Substitutions in a minibinder against cyclic pyranopterin monophosphate synthase

The target was bacterial cyclic pyranopterin monophosphate synthase.

Target sequence: MSEGTRQAPGEAPFSHLDPESGASRMVDIGGKEETARTAIAGAVVQMSTGVLAQVLSQGGPKGPILEVARVAGIQAAKRAQELIPMCHSLALDCVSVDFEAHEELDQLWVRCEASCSGATGVEMEALTGASVACLTVYDMVKAVDRGMKIESLGLLEKRGGRSGVWVAEESG

Starting binder: GATVYIFRIGDYYRVAVYVRENGVRRVRSILIRIRDGRVEVIPLEEFRRIAREYKGDPSEKIEVEVLE

Backbone model:
């Protein structure tokens, strides 16, 4: 008889792992009903004086800089599970990336909204989309302003699921 | 048409005009402070410094529609 002392599984795994007590833990993950879920993430790209005006006026071989960044952000949001190891695969209903060009501040405000009907929220999809849109702007503008900074990446709002509505605290 | 929003930034108000152009909202703005019923327009250099602490625009805009 090959019998080592076996440690009984006694501890629940980390909450992002599928825990053994599925029936009693279904409320955390598998017990959630499919509901409408949305999330909005945002970030700010701080540019040097005058650079934002150039960005707004410029296009490249693949079109205007911001339209390339919009596409990249939308694509990234849809592929968040490929980039974020603990992010679950979701079929998104809608992804949008929007820009606000705050010209006196030389700031490009970037937002990504994601939505689905599902059992989990879409915060990571929104955050990933906003992030990649910002990175794409950086990549396309860096020859003019290598010192630009991507700032304030964060979740702005989520809706749906058990927690209802959450809105980030406004700083201002 | 243009849309006007007012954002609070500490003791200041940022008055912003939004114009949608080519899938991008272009925003022109000033920063003001109201004390004792008087409006002080903050110079651009100081506006930029103050606004660096502004991080988002969740839901506390005051929308004023301007018809053109």
């Amino acid at each position: 008889m090959s019998e080592g002392t076996r440690q009984a599984p006694g501890e629940a795994p980390f909450s992002h792992l599928d825990p053994e007590s599925g029936a009693s833990r279904m409320v955390d993950i598998g017990g959630k009903e499919e509901t409408a879920r949305t999330a909005i993430a945002g970030a700010v790209v701080q540019m040097s004086t005058g650079v934002l005006a150039q960005v707004l006026s410029q296009g490249g071989p693949k079109g205007p800089i911001l339209e390339v960044a919009r596409v990249a952000g939308i694509q990234a949001a849809k592929r968040a599970q490929e980039l974020i190891p603990m992010c679950h695969s979701l079929a998104l209903d809608c992804v949008s990336v929007d820009f606000e060009a705050h010209e006196e501040l030389d700031q490009l405000w970037v937002r990504c909204e994601a939505s689905c009907s599902g059992a989990t929220g879409v915060e990571m999809e929104a955050l990933t989309g906003a992030s990649v849109a910002c990175l794409t702007v950086y990549d396309m503008v860096k020859a003019v302003d290598r010192g630009m900074k991507i700032e304030s990446l964060g979740l702005l709002e989520k809706r749906g699921g058990r927690s209802g509505v959450w809105v980030a605290e406004e700083s201002g | 048409g243009a849309t006007v929003y007012i954002f609070r930034i500490g003791d200041y108000y940022r008055v912003a005009v939004y114009v949608r152009e080519n899938g991008v909202r272009r925003v022109r703005s000033i920063l003001i402070r109201i004390r004792d019923g008087r409006v002080e327009v903050i110079p651009l250099e100081e506006f930029r410094r103050i606004a660096r602490e502004y991080k988002g625009d969740p839901s506390e805009k005051i929308e004023v529609e301007v018809l053109e």

All structures and binding outcomes described here were computed, not measured.

The first variant changed binder arginine 8 to tyrosine, at a first-strand position with no steady target contact. The modeled complex suggested about the same binding as the starting design, which remained the reference, the best design so far. Tyr8 grazed target Gly172, and the pose shifted, with binder Phe7 meeting target Trp109. These contacts apparently brought little net benefit.

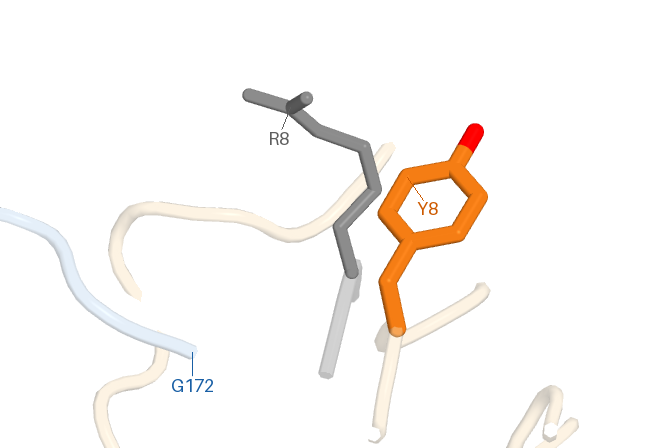
Arginine 8 to tyrosine near target Gly172, with the old side chain gray, the new one orange and the target blue. These views use one predicted model apiece and draw its polar contacts as dashes; the discussion ignores those that don't recur across predictions.

The next variant combined arginine 8 to leucine with two loop substitutions, lysine 55 to glutamate and aspartate 57 to glutamate. Only Lys55 had reached the target, brushing Ser171. This variant was predicted to bind far less tightly than the reference and had no reliable pose. Added negative charge near target Glu169 and Glu170 may have contributed.

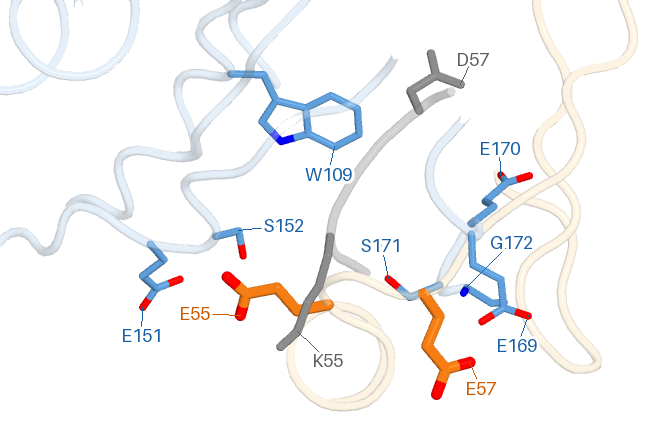
Lysine 55 and aspartate 57 to glutamate, overlaid on the reference pose near target Trp109, Glu169, Glu170 and Ser171.

Valine 24 to tryptophan came with leucine 44 to asparagine and proline 58 to lysine. Val24, in the third strand, had touched target Leu66; Leu44, in the helix, target Glu104; and Pro58, in the following loop, target Glu170. I'd call this set a predicted loss for binding. No dependable pose emerged, so crowding by tryptophan and lost helix packing were only possible explanations.

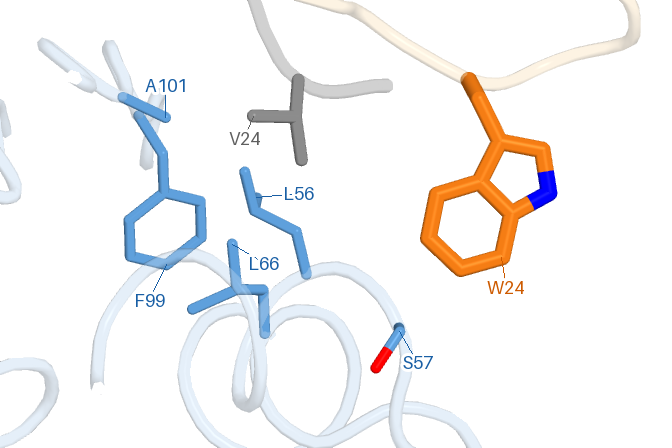
Valine 24 to tryptophan, overlaid on the reference pose near target Leu56, Leu66 and Phe99.

Arginine 14 to alanine was combined with glutamate 53 to aspartate and glutamate 60 to tyrosine. Arg14, in the second strand, had rested against target His102 and hydrogen-bonded to it, while neither glutamate had a steady contact. Modeling suggested looser binding than the reference, without settling on a pose. Removing the arginine's contact was a plausible cause, though it was not tested alone.

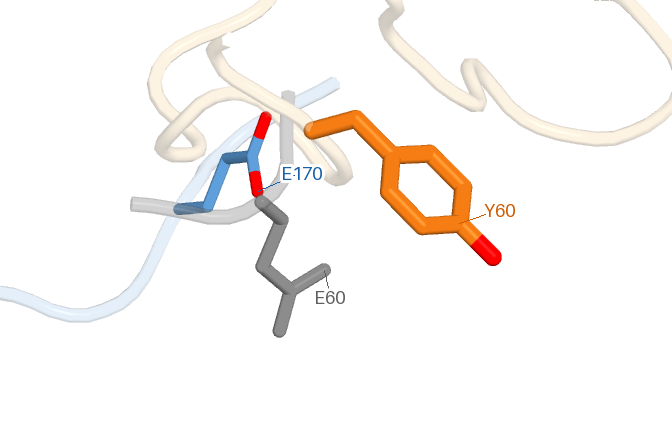
Glutamate 60 to tyrosine, overlaid on the reference pose near target Glu170.

Another variant changed arginine 25 to phenylalanine, glycine 56 to leucine and aspartate 57 to leucine. Arg25, in the third strand, had paired its backbone with target Phe99 and Ala101 and formed a salt bridge with Glu100, but lay near the target's positive Arg111. In the loop, Gly56 had skimmed target Glu170 and Ser171, and Asp57 had no steady partner. This variant was predicted to bind more tightly and became the reference.

Phe25 kept the backbone hydrogen bonds and lay against target Glu100, while binder Leu56 met target Trp109. Target Glu104 gained bonds to binder Arg14 and Ser29 as binder Arg28 lost its contacts. Relief of charge repulsion and new hydrophobic packing could both have helped, but their effects could not be separated.

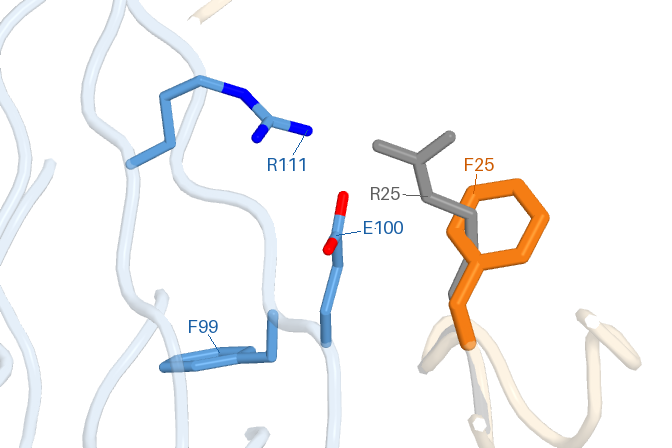
Arginine 25 to phenylalanine beside target Phe99, Glu100 and Arg111.

Proline 58 to leucine was then tried alone. In the new reference, this loop proline lightly touched target Leu156. I'd call the substitution a large predicted loss, and the binder could no longer be placed with confidence. So slight a contact hardly explained the result; perhaps proline's rigid ring had supported the loop's shape, and leucine offered nothing to compensate.

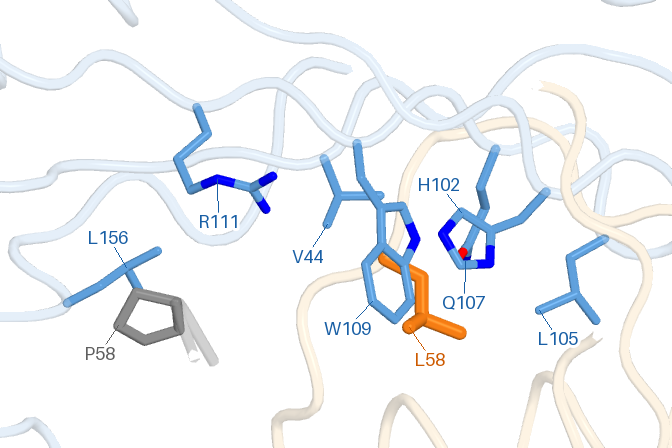
Proline 58 to leucine, overlaid on the reference pose near target Val44, Trp109 and Leu156.

Glycine 23 to tyrosine was paired with arginine 52 to glutamate. The loop backbone at Gly23 had hydrogen-bonded to target Arg70, and Arg52, in the helix, had grazed target Gln107. The modeled complex suggested essentially unchanged binding, so the reference stood. Tyr23 lay against target Leu66, Glu67, Arg70 and Phe99, hydrogen-bonding to the backbones of Glu67 and Phe99, while Glu52 had no steady contact. The contacts did not explain why this added packing brought no gain.

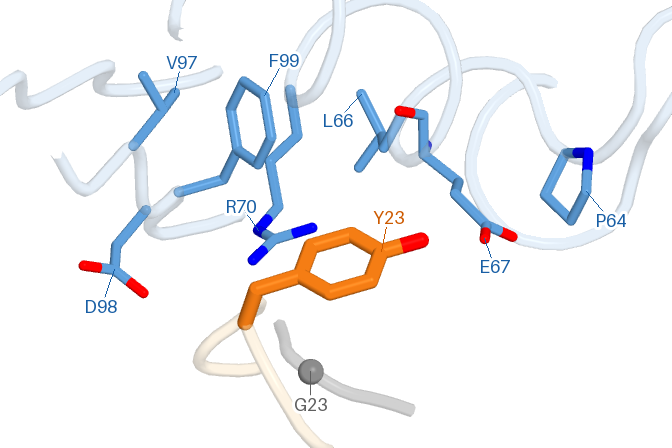
Glycine 23 to tyrosine among target Leu66, Glu67, Arg70 and Phe99.

Valine 24 to alanine accompanied lysine 55 to arginine. Val24 had rested on target Leu66 and Phe99, while Lys55 now had no steady partner. This variant was predicted to bind about as tightly as the reference and was not kept. Ala24 retained only the Phe99 contact, and Arg55 brushed target Ser152, suggesting that the Leu66 contact was dispensable.

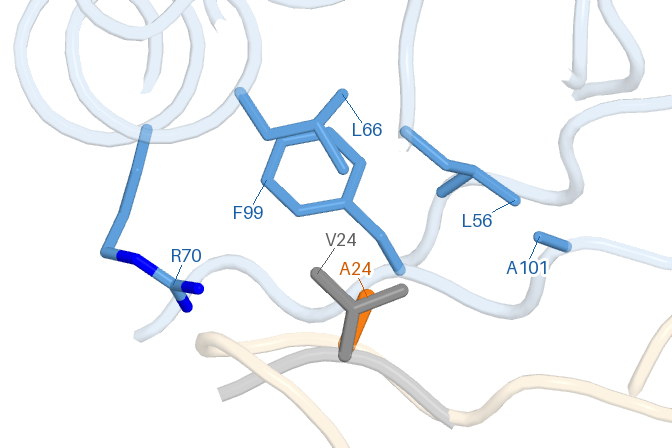
Valine 24 to alanine near target Leu66 and Phe99.

Next came valine 27 to histidine, phenylalanine 47 to methionine and glutamate 60 to serine. Val27, in the third strand, had made backbone hydrogen bonds with target Ala101 and Glu103 and nestled against Ala101 and His102. Phe47, in the helix, had contacted target Glu104 and Leu105, and Glu60 had just reached target Glu170. I'd call the combination a large predicted loss, with no trustworthy pose. A larger, polar histidine may have disturbed the strand pairing, although the other substitutions could have contributed.

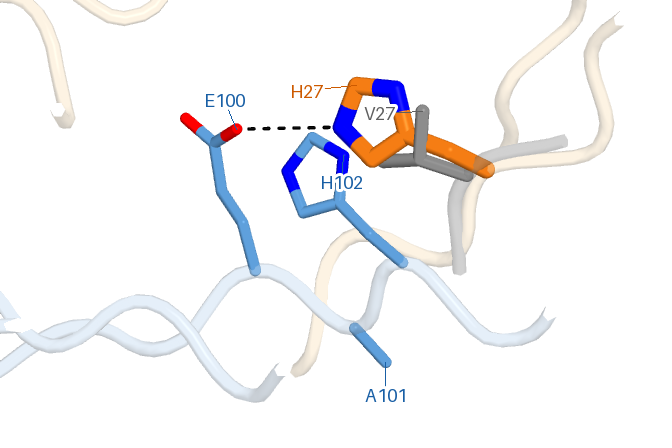
Valine 27 to histidine beside target Glu100, Ala101 and His102.

Arginine 26 to leucine was tried with phenylalanine 47 to asparagine and arginine 52 to phenylalanine. Arg26, in the third strand, had leaned on target Leu56 and formed a salt bridge with Glu103. Phe47 had touched target Glu104 and Leu105, and Arg52 had grazed target Gln107. Modeling suggested much looser binding than the reference and gave no reliable placement. Asparagine, small and poorly suited to helices, may have weakened the helix packing, but no cause was isolated.

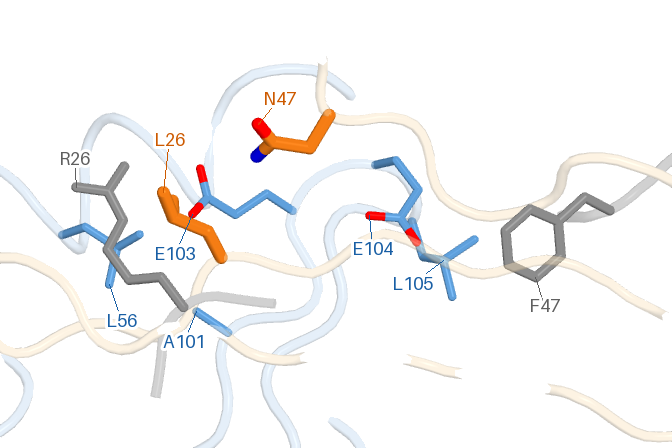
Phenylalanine 47 to asparagine and arginine 26 to leucine, overlaid on the reference pose near target Leu56, Glu103, Glu104 and Leu105.

Arginine 26 to lysine was combined with glutamate 53 to glutamine and proline 58 to leucine. Arg26 had engaged target Leu56 and Glu103, Pro58 had brushed target Leu156, and Glu53, in the helix, had no steady contact. The variant was predicted to bind far less tightly than the reference, and its pose was uncertain. Leu58 had produced a large loss alone, so it may have been enough here.

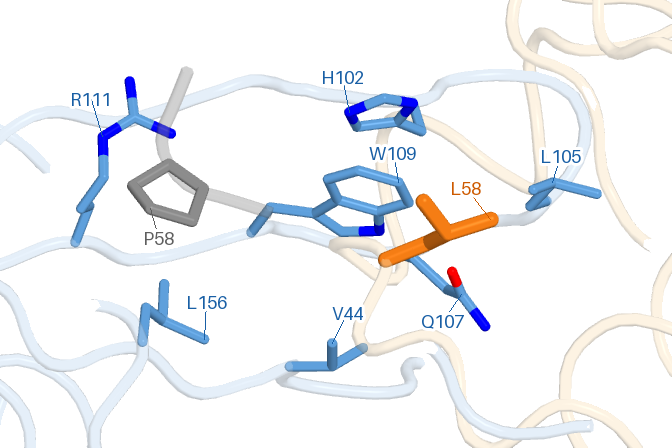
Proline 58 to leucine in this variant, overlaid on the reference pose near target Val44, Trp109 and Leu156.

Arginine 14 to glutamine came with arginine 26 to glutamate and glutamate 60 to isoleucine. Arg14 had bonded to target His102 and Glu104, Arg26 had paired with target Glu103, and Glu60 had skimmed target Glu170. I'd call this set a large predicted loss, again without a dependable pose. Removing two positive charges and adding a negative one beside target Glu103 and Glu104 probably made a poor electrostatic match.

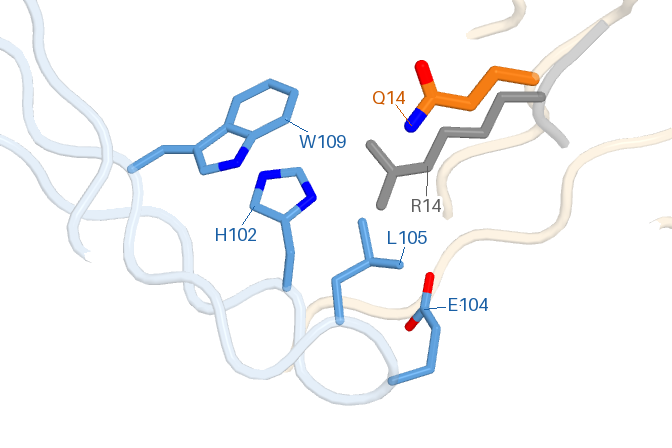
Arginine 14 to glutamine, overlaid on the reference pose near target His102 and Glu104.

Proline 58 to tyrosine replaced the loop residue that had lightly touched target Leu156. The modeled complex suggested much tighter binding, and this variant became the reference. Tyr58 hydrogen-bonded to the backbone of target Ser152 and Gly154 and lay against Leu156, Ala168 and Glu170. Binder Leu57 also gained contacts with target Gly42 and Leu156. Tyrosine probably anchored the loop by combining a broad ring with a hydrogen-bonding hydroxyl, neither of which leucine could supply.

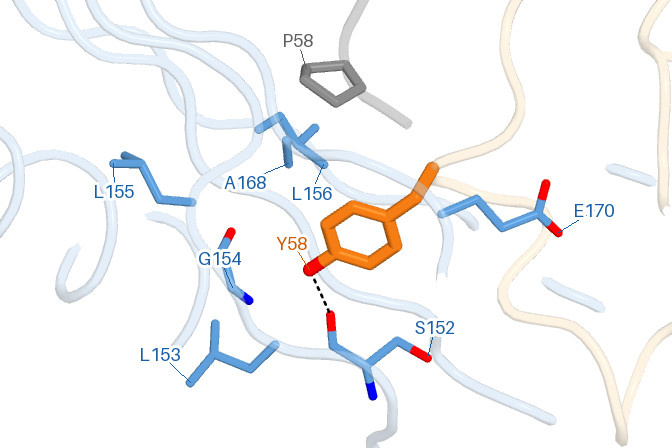
Proline 58 to tyrosine near target Ser152, Gly154, Leu156, Ala168 and Glu170, with the earlier binder overlaid on the new pose.

Isoleucine 9 to alanine was combined with leucine 57 to glutamine and tyrosine 58 to threonine. Ile9, in the first strand, had no steady target contact. Leu57 had covered target Gly42, Ala43, Val44, Trp109 and Leu156, and Tyr58 had made the contacts just described. This variant was predicted to bind less tightly than the reference. The pose shifted, Ala9 and Gln57 made no steady contacts, and Thr58 only grazed target Gly172. Binder Arg14 also lost its salt bridge. Losing the two loop anchors was the likeliest explanation.

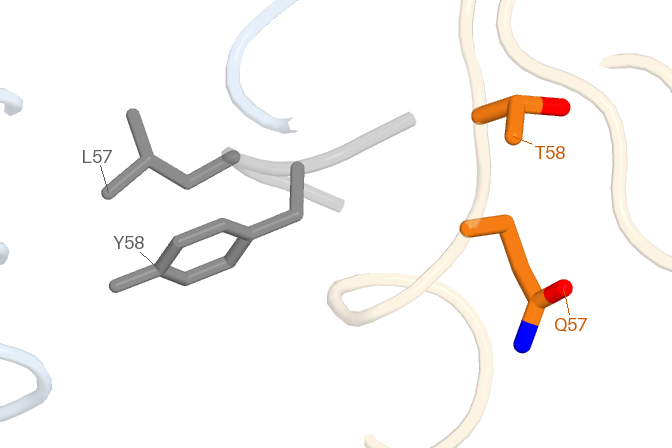
Tyrosine 58 to threonine and leucine 57 to glutamine, with the earlier binder overlaid on the new pose.

Isoleucine 9 to leucine was paired with phenylalanine 47 to histidine. Ile9 had no target partner, while Phe47 had rested on target Glu104 and Leu105. I'd call the pair a predicted win, and it became the reference. Leu9 stayed out of contact, and His47 touched only Glu104. Binder Phe7 gained packing against target Trp109, though binder Val27 lost its packing against Ala101 and binder Lys61 approached the like-charged target Arg111. These mixed changes did not clearly explain the gain or show which substitution mattered.

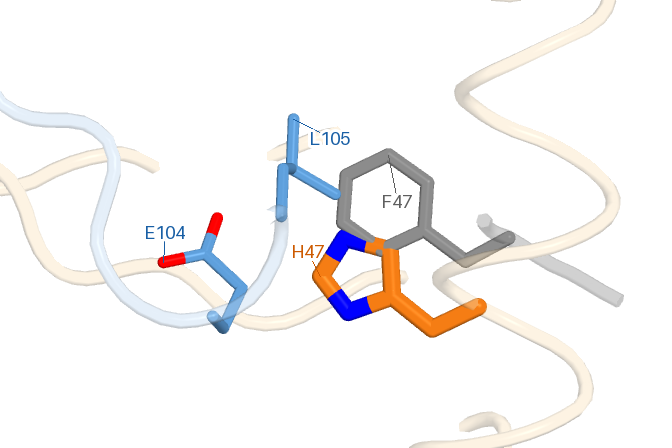
Phenylalanine 47 to histidine beside target Glu104 and Leu105.

Arginine 26 to isoleucine replaced a side chain that had lain against target Leu56 and Glu103, forming a salt bridge with the latter. The modeled complex suggested about the same binding, so the reference stood. Ile26 kept only the contact with target Leu56. The salt bridge thus appeared dispensable, at least when a strand-favoring hydrophobic residue took its place.

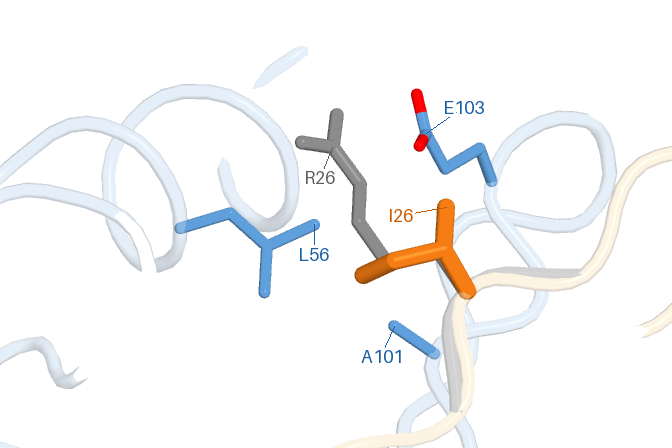
Arginine 26 to isoleucine near target Leu56, Ala101 and Glu103.

The best design overall carried Leu9, Phe25, His47, Leu56, Leu57 and Tyr58. It had a confidently modeled interface and was predicted to bind far more tightly than the start.

Final binder: GATVYIFRLGDYYRVAVYVRENGVFRVRSILIRIRDGRVEVIPLEEHRRIAREYKLLYSEKIEVEVLE

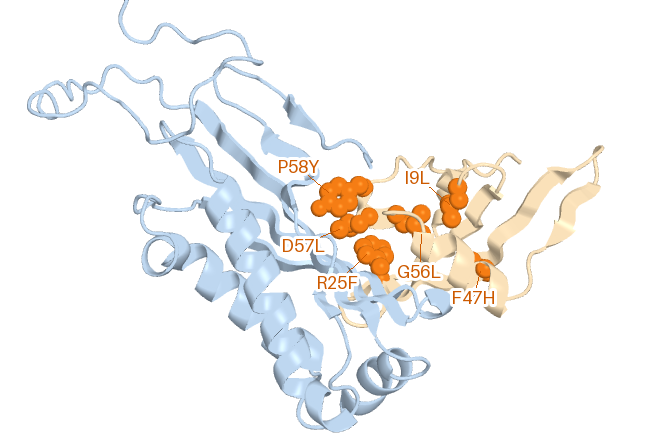
The final complex, with the target pale blue, the binder pale orange and side chains that differ from the start as orange spheres.

For this target, the predictions favored a binder strand whose positions 25 and 27 paired with the backbone of target Phe99, Ala101 and Glu103, carrying phenylalanine and valine in the best design. Polar side chains flanked this pairing: binder Arg14 met target His102 and Glu104, binder Tyr18 met Glu100, and binder Arg48 met Asp106. The clearest single gain was tyrosine at binder position 58, reaching the backbone of target Ser152 and Gly154. Leucines at 56 and 57 covered the hydrophobic patch around target Trp109, though they, like Phe25, Leu9 and His47, were favored only in combinations.

Binder positions 23, 24 and 26 tolerated tyrosine, alanine and isoleucine, respectively, without predicted benefit. The predictions argued directly against leucine at 58 and, less certainly, against removing Arg14, placing bulky residues at 24 or 27, putting negative charge at 26, or exchanging the anchors at 57 and 58 for glutamine and threonine.